The starting design was a 64-residue helical minibinder, lying against a bacterial helicase, or possibly one domain of it. Every structure here was modelled, and every verdict on binding came from computation rather than experiment.

The target sequence: MTDGAASSHQPLRVGYLTRPELRDALERAGVQLNDAARTLLESAAFDESRTESFCVVLRTVKDLHLSKEASYSAILAAGKARGLLPCPLATAPYLRLATLDQMNAPDSILSNGSAPSGSVTLASLRPTGDLPTGFYLRVIDGVPWLRGYHATDDHHWPPEDSLAFRVECTSARHLARRADSRETSRGLRVPR

The starting binder: MKIKKLLKKQVFEYEDALDIIKNFTKEEYKEFMKLTGADEESFKRNLSPKEFKVFLEIEKEILK

The binder's first loop lay along target Y149, H150 and A151. From helix 2, E15 formed salt bridges with target R138 and R147, while L18 and D19 rested on target L110. In helix 4, R45 and N46 met target D35, and just beyond them S48 and E51 leaned on target I140. I'll call the best design at any point the incumbent.

The first variant combined D16→L and R45→L. D16 had hydrogen-bonded to target S111, and R45 had formed a salt bridge with target D35. Relative to the starting design, the pair was predicted to strongly disfavor complex formation. No reliable pose emerged. Leucine can make neither polar interaction, though either loss could have been responsible.

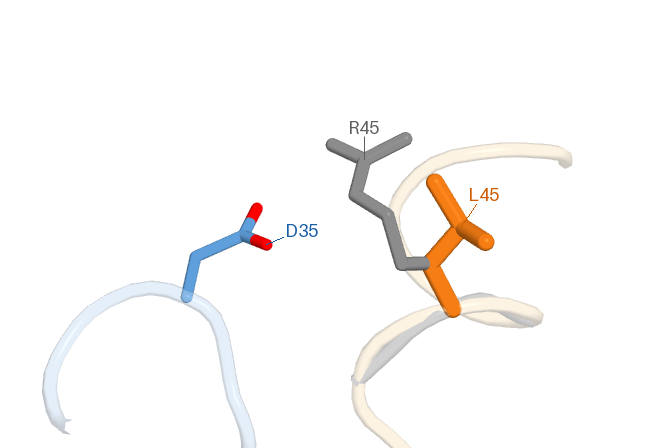
R45→L beside target D35, overlaid on the earlier pose, with the old side chain gray, the new one orange and target residues blue. Throughout, dashed lines are the polar contacts of just the one model drawn; the text goes by what most predictions agree on, which may be fewer bonds.

Next came Q10→Y, at a loop residue that had only grazed target H150. With tyrosine, the binder was predicted to bind far less tightly, and it could not be placed with confidence. So faint an original contact does not explain the result.

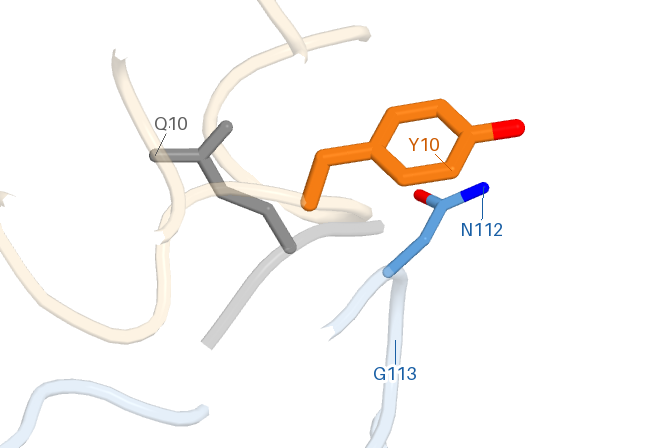
Q10→Y with target N112 and G113.

N46→H altered a residue that had nestled against target N34 and D35, hydrogen-bonding to both the backbone and side chain of D35. Engineered into the incumbent, it greatly loosened predicted binding, leaving no dependable pose. The larger ring probably could not reproduce the amide's hydrogen-bond geometry.

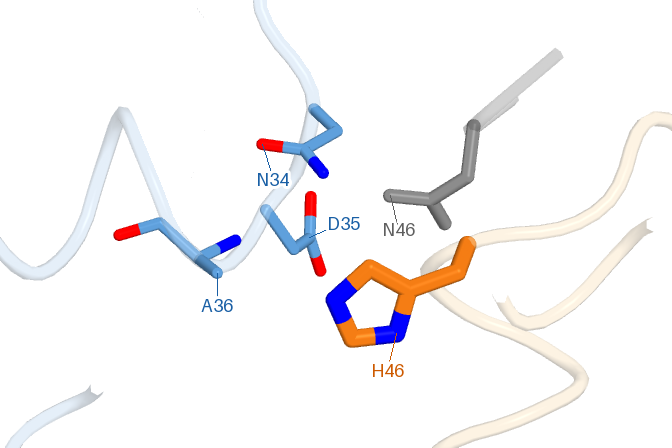
N46→H with target N34, D35 and A36.

D19→P and K50→S came together. D19 had touched target L110 and hydrogen-bonded to the backbone of target S111, while K50, in helix 5, had rested on target I109. The pair seemed to leave predicted complex formation about the same, and the incumbent stayed. The pose shifted: P19 only brushed target I109, S50 hydrogen-bonded to target D141, and binder V54 reached target L110. Gains and losses may have cancelled.

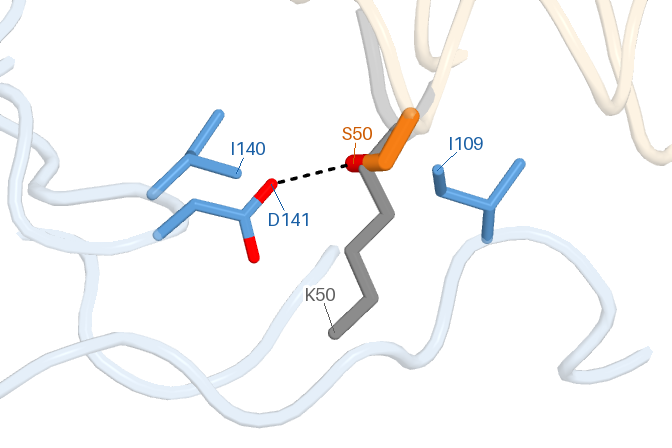
K50→S with target I109, I140 and D141.

Then came V11→F with S48→M. V11 had sat against target Y149, A151 and H155, and S48 against target I140 and W145. With both, the binder was expected to bind much less tightly, and its placement became uncertain. Both substitutions added bulk at occupied spots, so either might have crowded the interface.

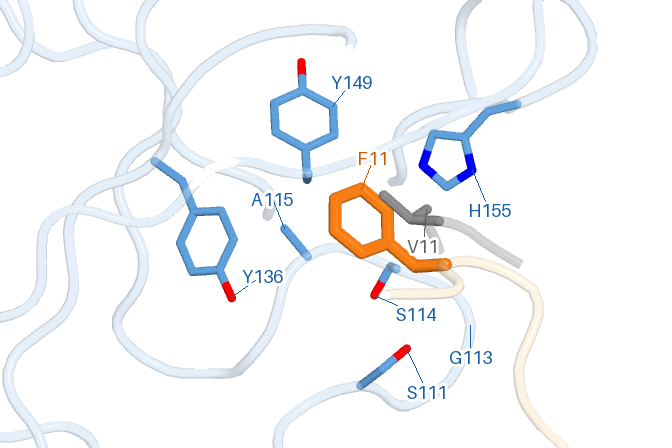
V11→F with target A115, Y136, Y149 and H155.

The following variant paired K9→R with F12→W. K9 had barely reached target H155, and F12 had shared a backbone hydrogen bond with target H150. Engineered into the incumbent, these substitutions tightened predicted binding and were carried forward. R9 merely skimmed target N112 and W12 had no consistent target contact, although binder R45 now lay against target R38. These contacts do not account for the gain.

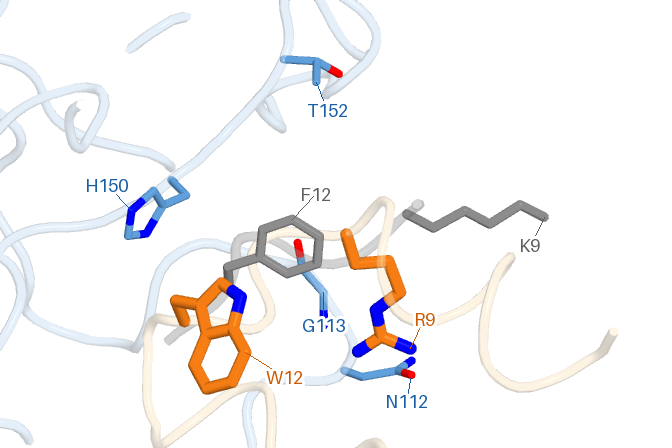
F12→W and K9→R with target N112, G113, H150 and T152.

R9→L was then combined with S48→M. R9 had been only lightly touching target N112, while S48 still sat against target I140 and W145. Relative to the incumbent, the pair was predicted to sharply disfavor the complex, and no trustworthy pose was found. S48→M had now appeared in two large setbacks, suggesting little room there, but it was never tested alone.

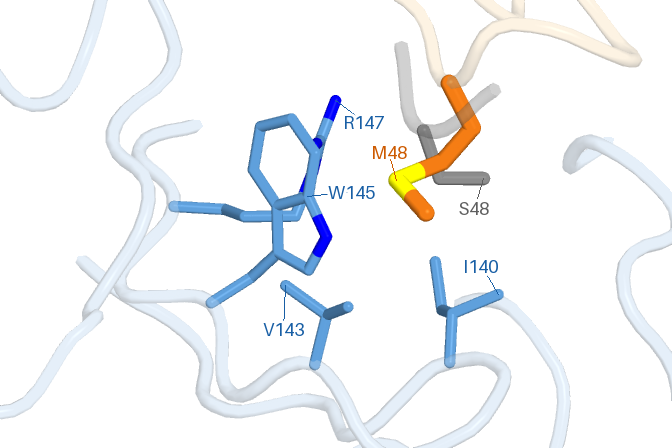
S48→M with target I140, V143, W145 and R147.

E13→T changed a loop residue that was making only glancing contact with target G148 and Y149. With threonine, the binder was predicted to bind about as tightly, and the substitution was not kept. T13 settled against target Y136 and Y149, and binder W12 gained the backbone hydrogen bond to target H150, while the contact with target R38 disappeared. Apparently a small neutral residue could substitute for a glutamate so lightly engaged.

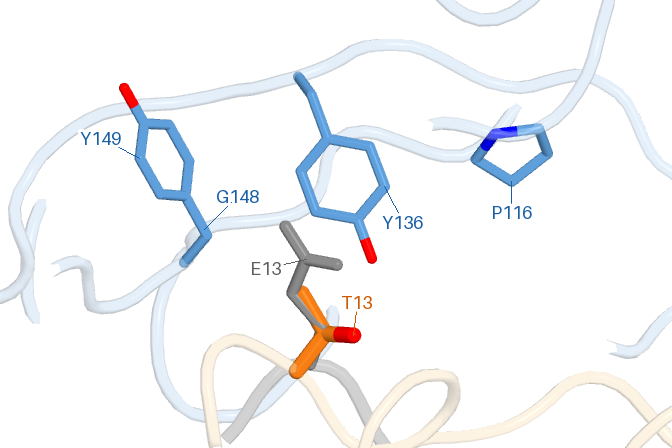
E13→T with target P116, Y136, G148 and Y149.

V11→M arrived with D16→T. In the incumbent, V11 no longer had any persistent target contact, and D16 still hydrogen-bonded to target S111. Together the substitutions tightened modelled binding, and this variant became the incumbent. M11 lay among target A115, Y136, Y149 and H155, and T16 rested on target P116. Binder R9 and W12 made backbone hydrogen bonds to target H155 and H150, respectively, and binder R45 was no longer near the like charge of target R38.

Flexible methionine may fit this largely aromatic patch better than short valine or rigid phenylalanine, although the credit cannot be divided between the two substitutions. Evidently, D16's hydrogen bond was replaceable.

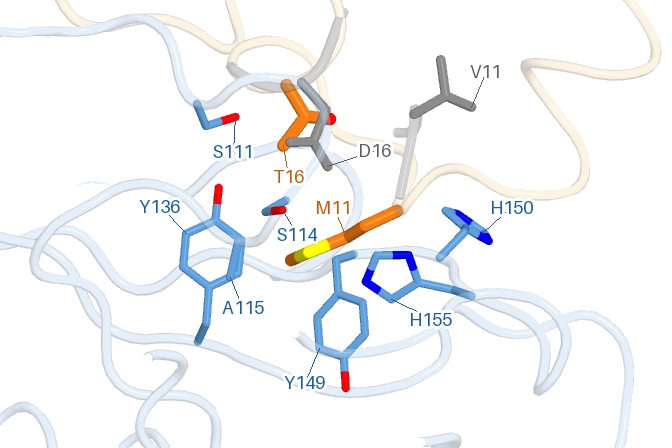
V11→M and D16→T with target S111, A115, Y136, Y149 and H155, the old binder overlaid on the new pose.

Next were Q10→K and W12→T. Q10 now rested on target G113, while W12 lay against target H150 and shared a backbone hydrogen bond with it. Relative to the incumbent, the pair was predicted to heavily disfavor complex formation, with no convincing pose. Threonine could in principle keep that backbone bond, so lost ring packing, or the added charge at position 10, may have mattered more.

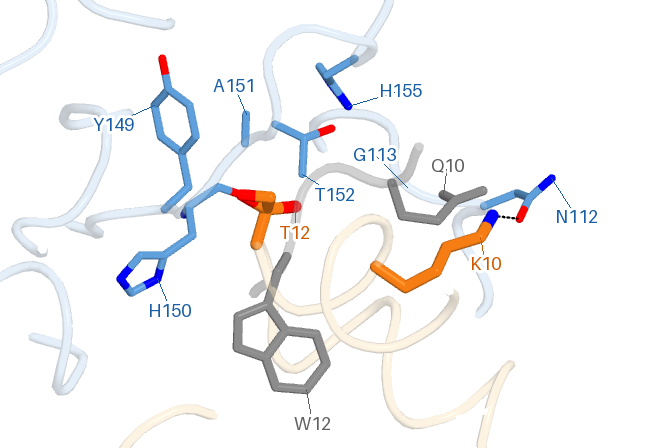
W12→T and Q10→K with target G113, Y149 and H150.

N46→L was tried with K50→Y. N46 still held its hydrogen bonds to target D35, and K50 now lay on target I140 and formed a salt bridge with target D141. With this pair, the binder was expected to bind far more weakly, and the model could not place it reliably. Each substitution removed a polar link to an aspartate, so either could have been costly.

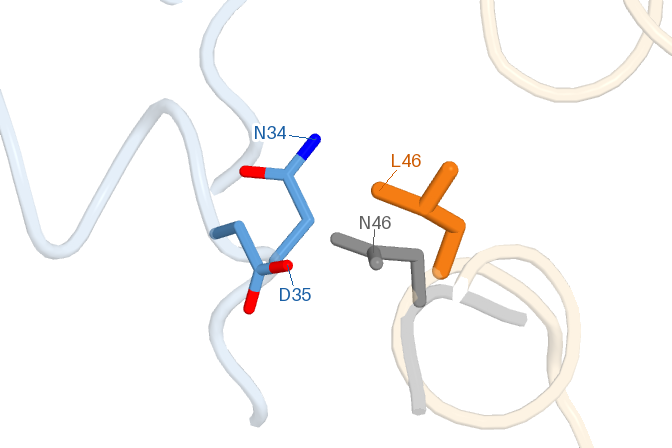
N46→L with target N34 and D35, overlaid on the earlier pose.

N46→Y changed that same asparagine, the partner of target N34 and D35, on its own. Engineered into the incumbent, it drastically loosened predicted binding and gave no credible pose. Tyrosine can donate a hydrogen bond, but its hydroxyl probably sits too far out to stand in for the amide.

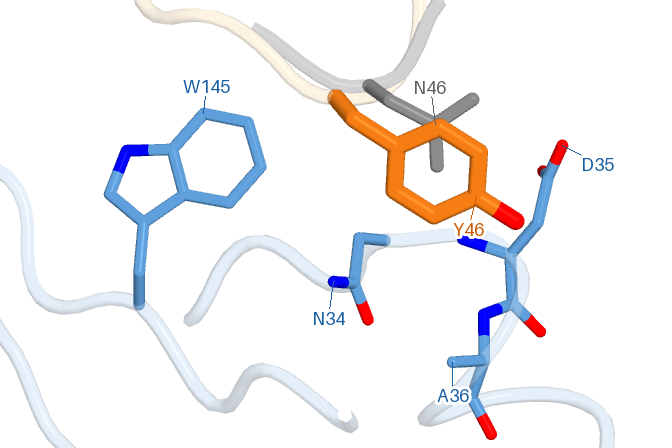
N46→Y with target N34, D35, A36 and W145, overlaid on the earlier pose.

N46→D kept the shape of the side chain that hydrogen-bonded to target D35, but changed its chemistry. Relative to the incumbent, it was predicted to strongly disfavor the complex, and the pose was unresolved. Aspartate lacks the amide's donor group and would put a negative charge beside another. Taken with histidine and tyrosine, this suggested that the site needed both a compact shape and a donor.

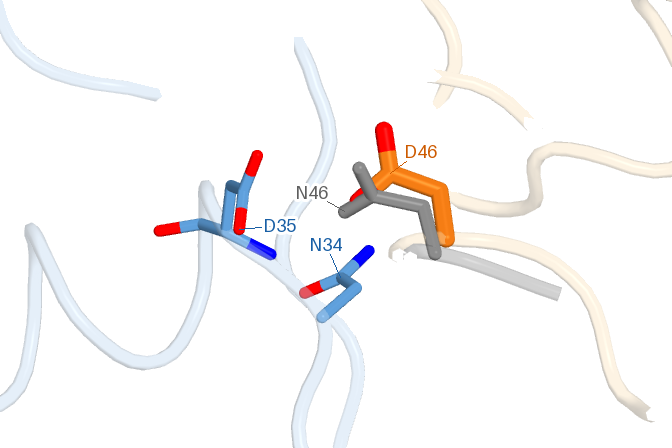
N46→D with target N34 and D35, overlaid on the earlier pose.

Another variant joined E15→N to N46→L. E15 had formed salt bridges with target R138 and R147 and a hydrogen bond with target Y136, while N46 had held target D35. With both changed, predicted binding was much weaker, and no pose could be trusted. Asparagine cannot balance the arginines' charge, but given the sensitivity of position 46, this did not isolate the worth of E15.

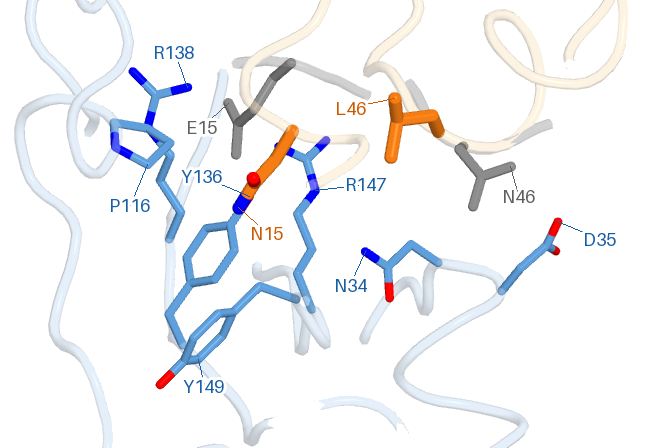
E15→N and N46→L with target D35, Y136, R138 and R147, overlaid on the earlier pose.

E13→R was paired with R45→K. By now E13 hydrogen-bonded to target N34 and Y136 and lay against target Y149, while R45 retained its salt bridge to target D35. Engineered into the incumbent, the pair loosened predicted binding. K45 kept the salt bridge. R13 rested on target Y136 and Y149 without the glutamate's hydrogen bonds, and binder E15 and T16 lost contact with target P116, though binder M11 gained some packing. The charge reversal near target R147 was the likelier cause, but it was not isolated.

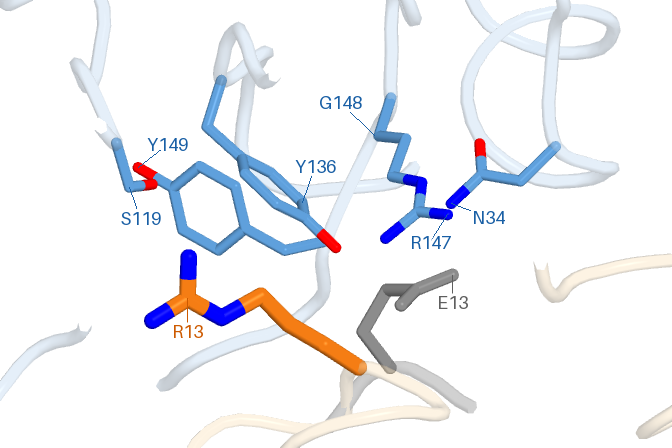
E13→R with target N34, Y136, R147 and Y149.

K50→S then returned alone, replacing the lysine that lay on target I140 and paired with target D141. Relative to the incumbent, it was predicted to favor complex formation, and it was kept. S50 hydrogen-bonded to D141. Binder E13 gained a salt bridge to target R147 as binder E51 lost its own, and N46 added a backbone hydrogen bond to that arginine. Binder S48 let go of target W145. The shorter side chain perhaps let the interface resettle while still engaging the aspartate. Its earlier neutral showing had come alongside D19→P, in a different background.

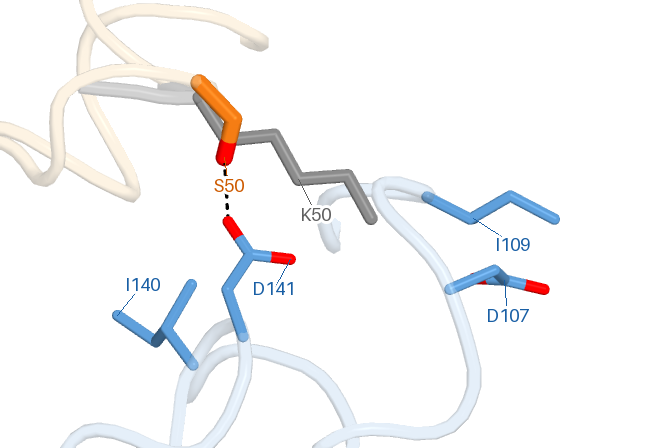
K50→S with target I109, I140 and D141.

Y14→W enlarged a helix 2 residue that had scarcely touched target R147. With tryptophan, the binder was predicted to bind far less tightly. W14 made no lasting target contact. Binder E51 regained target R147, but K8 lost a salt bridge to target D154, M11 left target Y136, and E13 lost its hydrogen bond to target N34. The larger ring may have acted indirectly, by disturbing the neighboring loop.

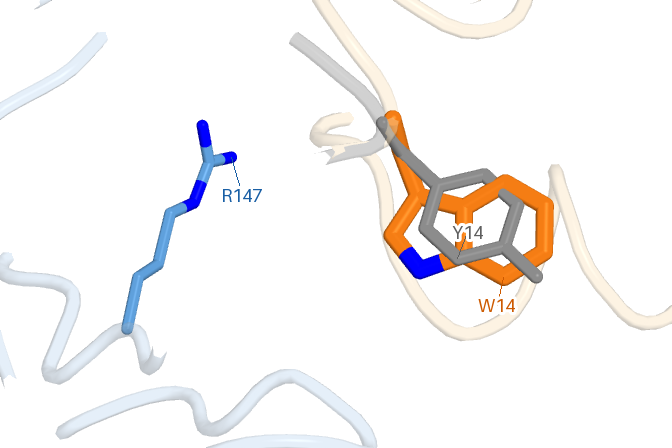
Y14→W with target R147.

E13→K was combined with L47→R. E13 had hydrogen-bonded to target N34 and Y136 and formed a salt bridge with target R147, whereas L47 had only brushed target W145 and R147. Engineered into the incumbent, the substitutions greatly loosened predicted binding. K13 just grazed target H150, R47 remained marginal, and binder M11 and E15 lost packing on target Y136 and R138, respectively. Both substitutions added positive charge near target R147, so repulsion was plausible from either.

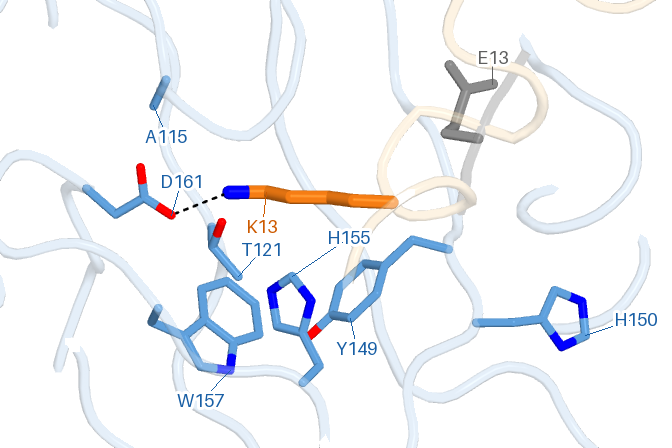
E13→K with target Y149, H150 and H155, the old binder overlaid on the new pose.

The best design overall carried K9→R, V11→M, F12→W, D16→T and K50→S. It was predicted to bind far better than the start, with a confidently modelled interface.

Its sequence: MKIKKLLKRQMWEYETALDIIKNFTKEEYKEFMKLTGADEESFKRNLSPSEFKVFLEIEKEILK

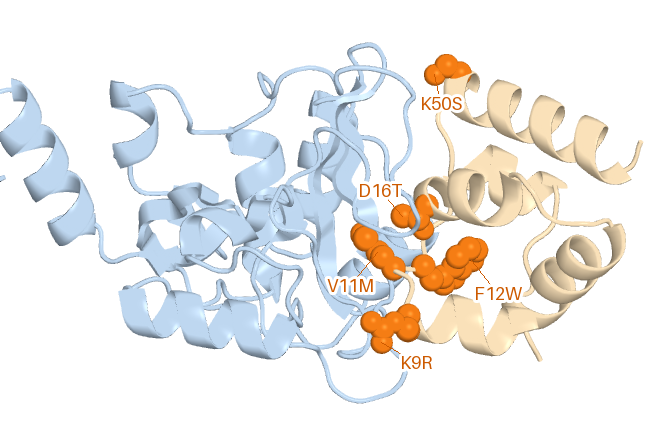
The final complex, with the target pale blue, the binder pale orange and the side chains changed from the start as orange spheres.

So what does this target want? The predictions most clearly favor asparagine at binder position 46, a compact donor for target D35, with a positive residue beside it at 45. They favor glutamates at 13, 15 and 51 facing target R138 and R147, and a small serine at 50 for target D141. In the first loop, they favor methionine at 11 against target Y136 and Y149 and an aromatic residue at 12 by target H150, accompanied by arginine at 9 and threonine at 16, although all of these arrived in pairs.

The predictions argue against a ring or an acid at 46, tyrosine at 10 and tryptophan at 14, even though those last two positions hardly touched the target. More tentatively, because the substitutions were never isolated, they discourage leucine at 46, positive charge at 13 and extra bulk at 48.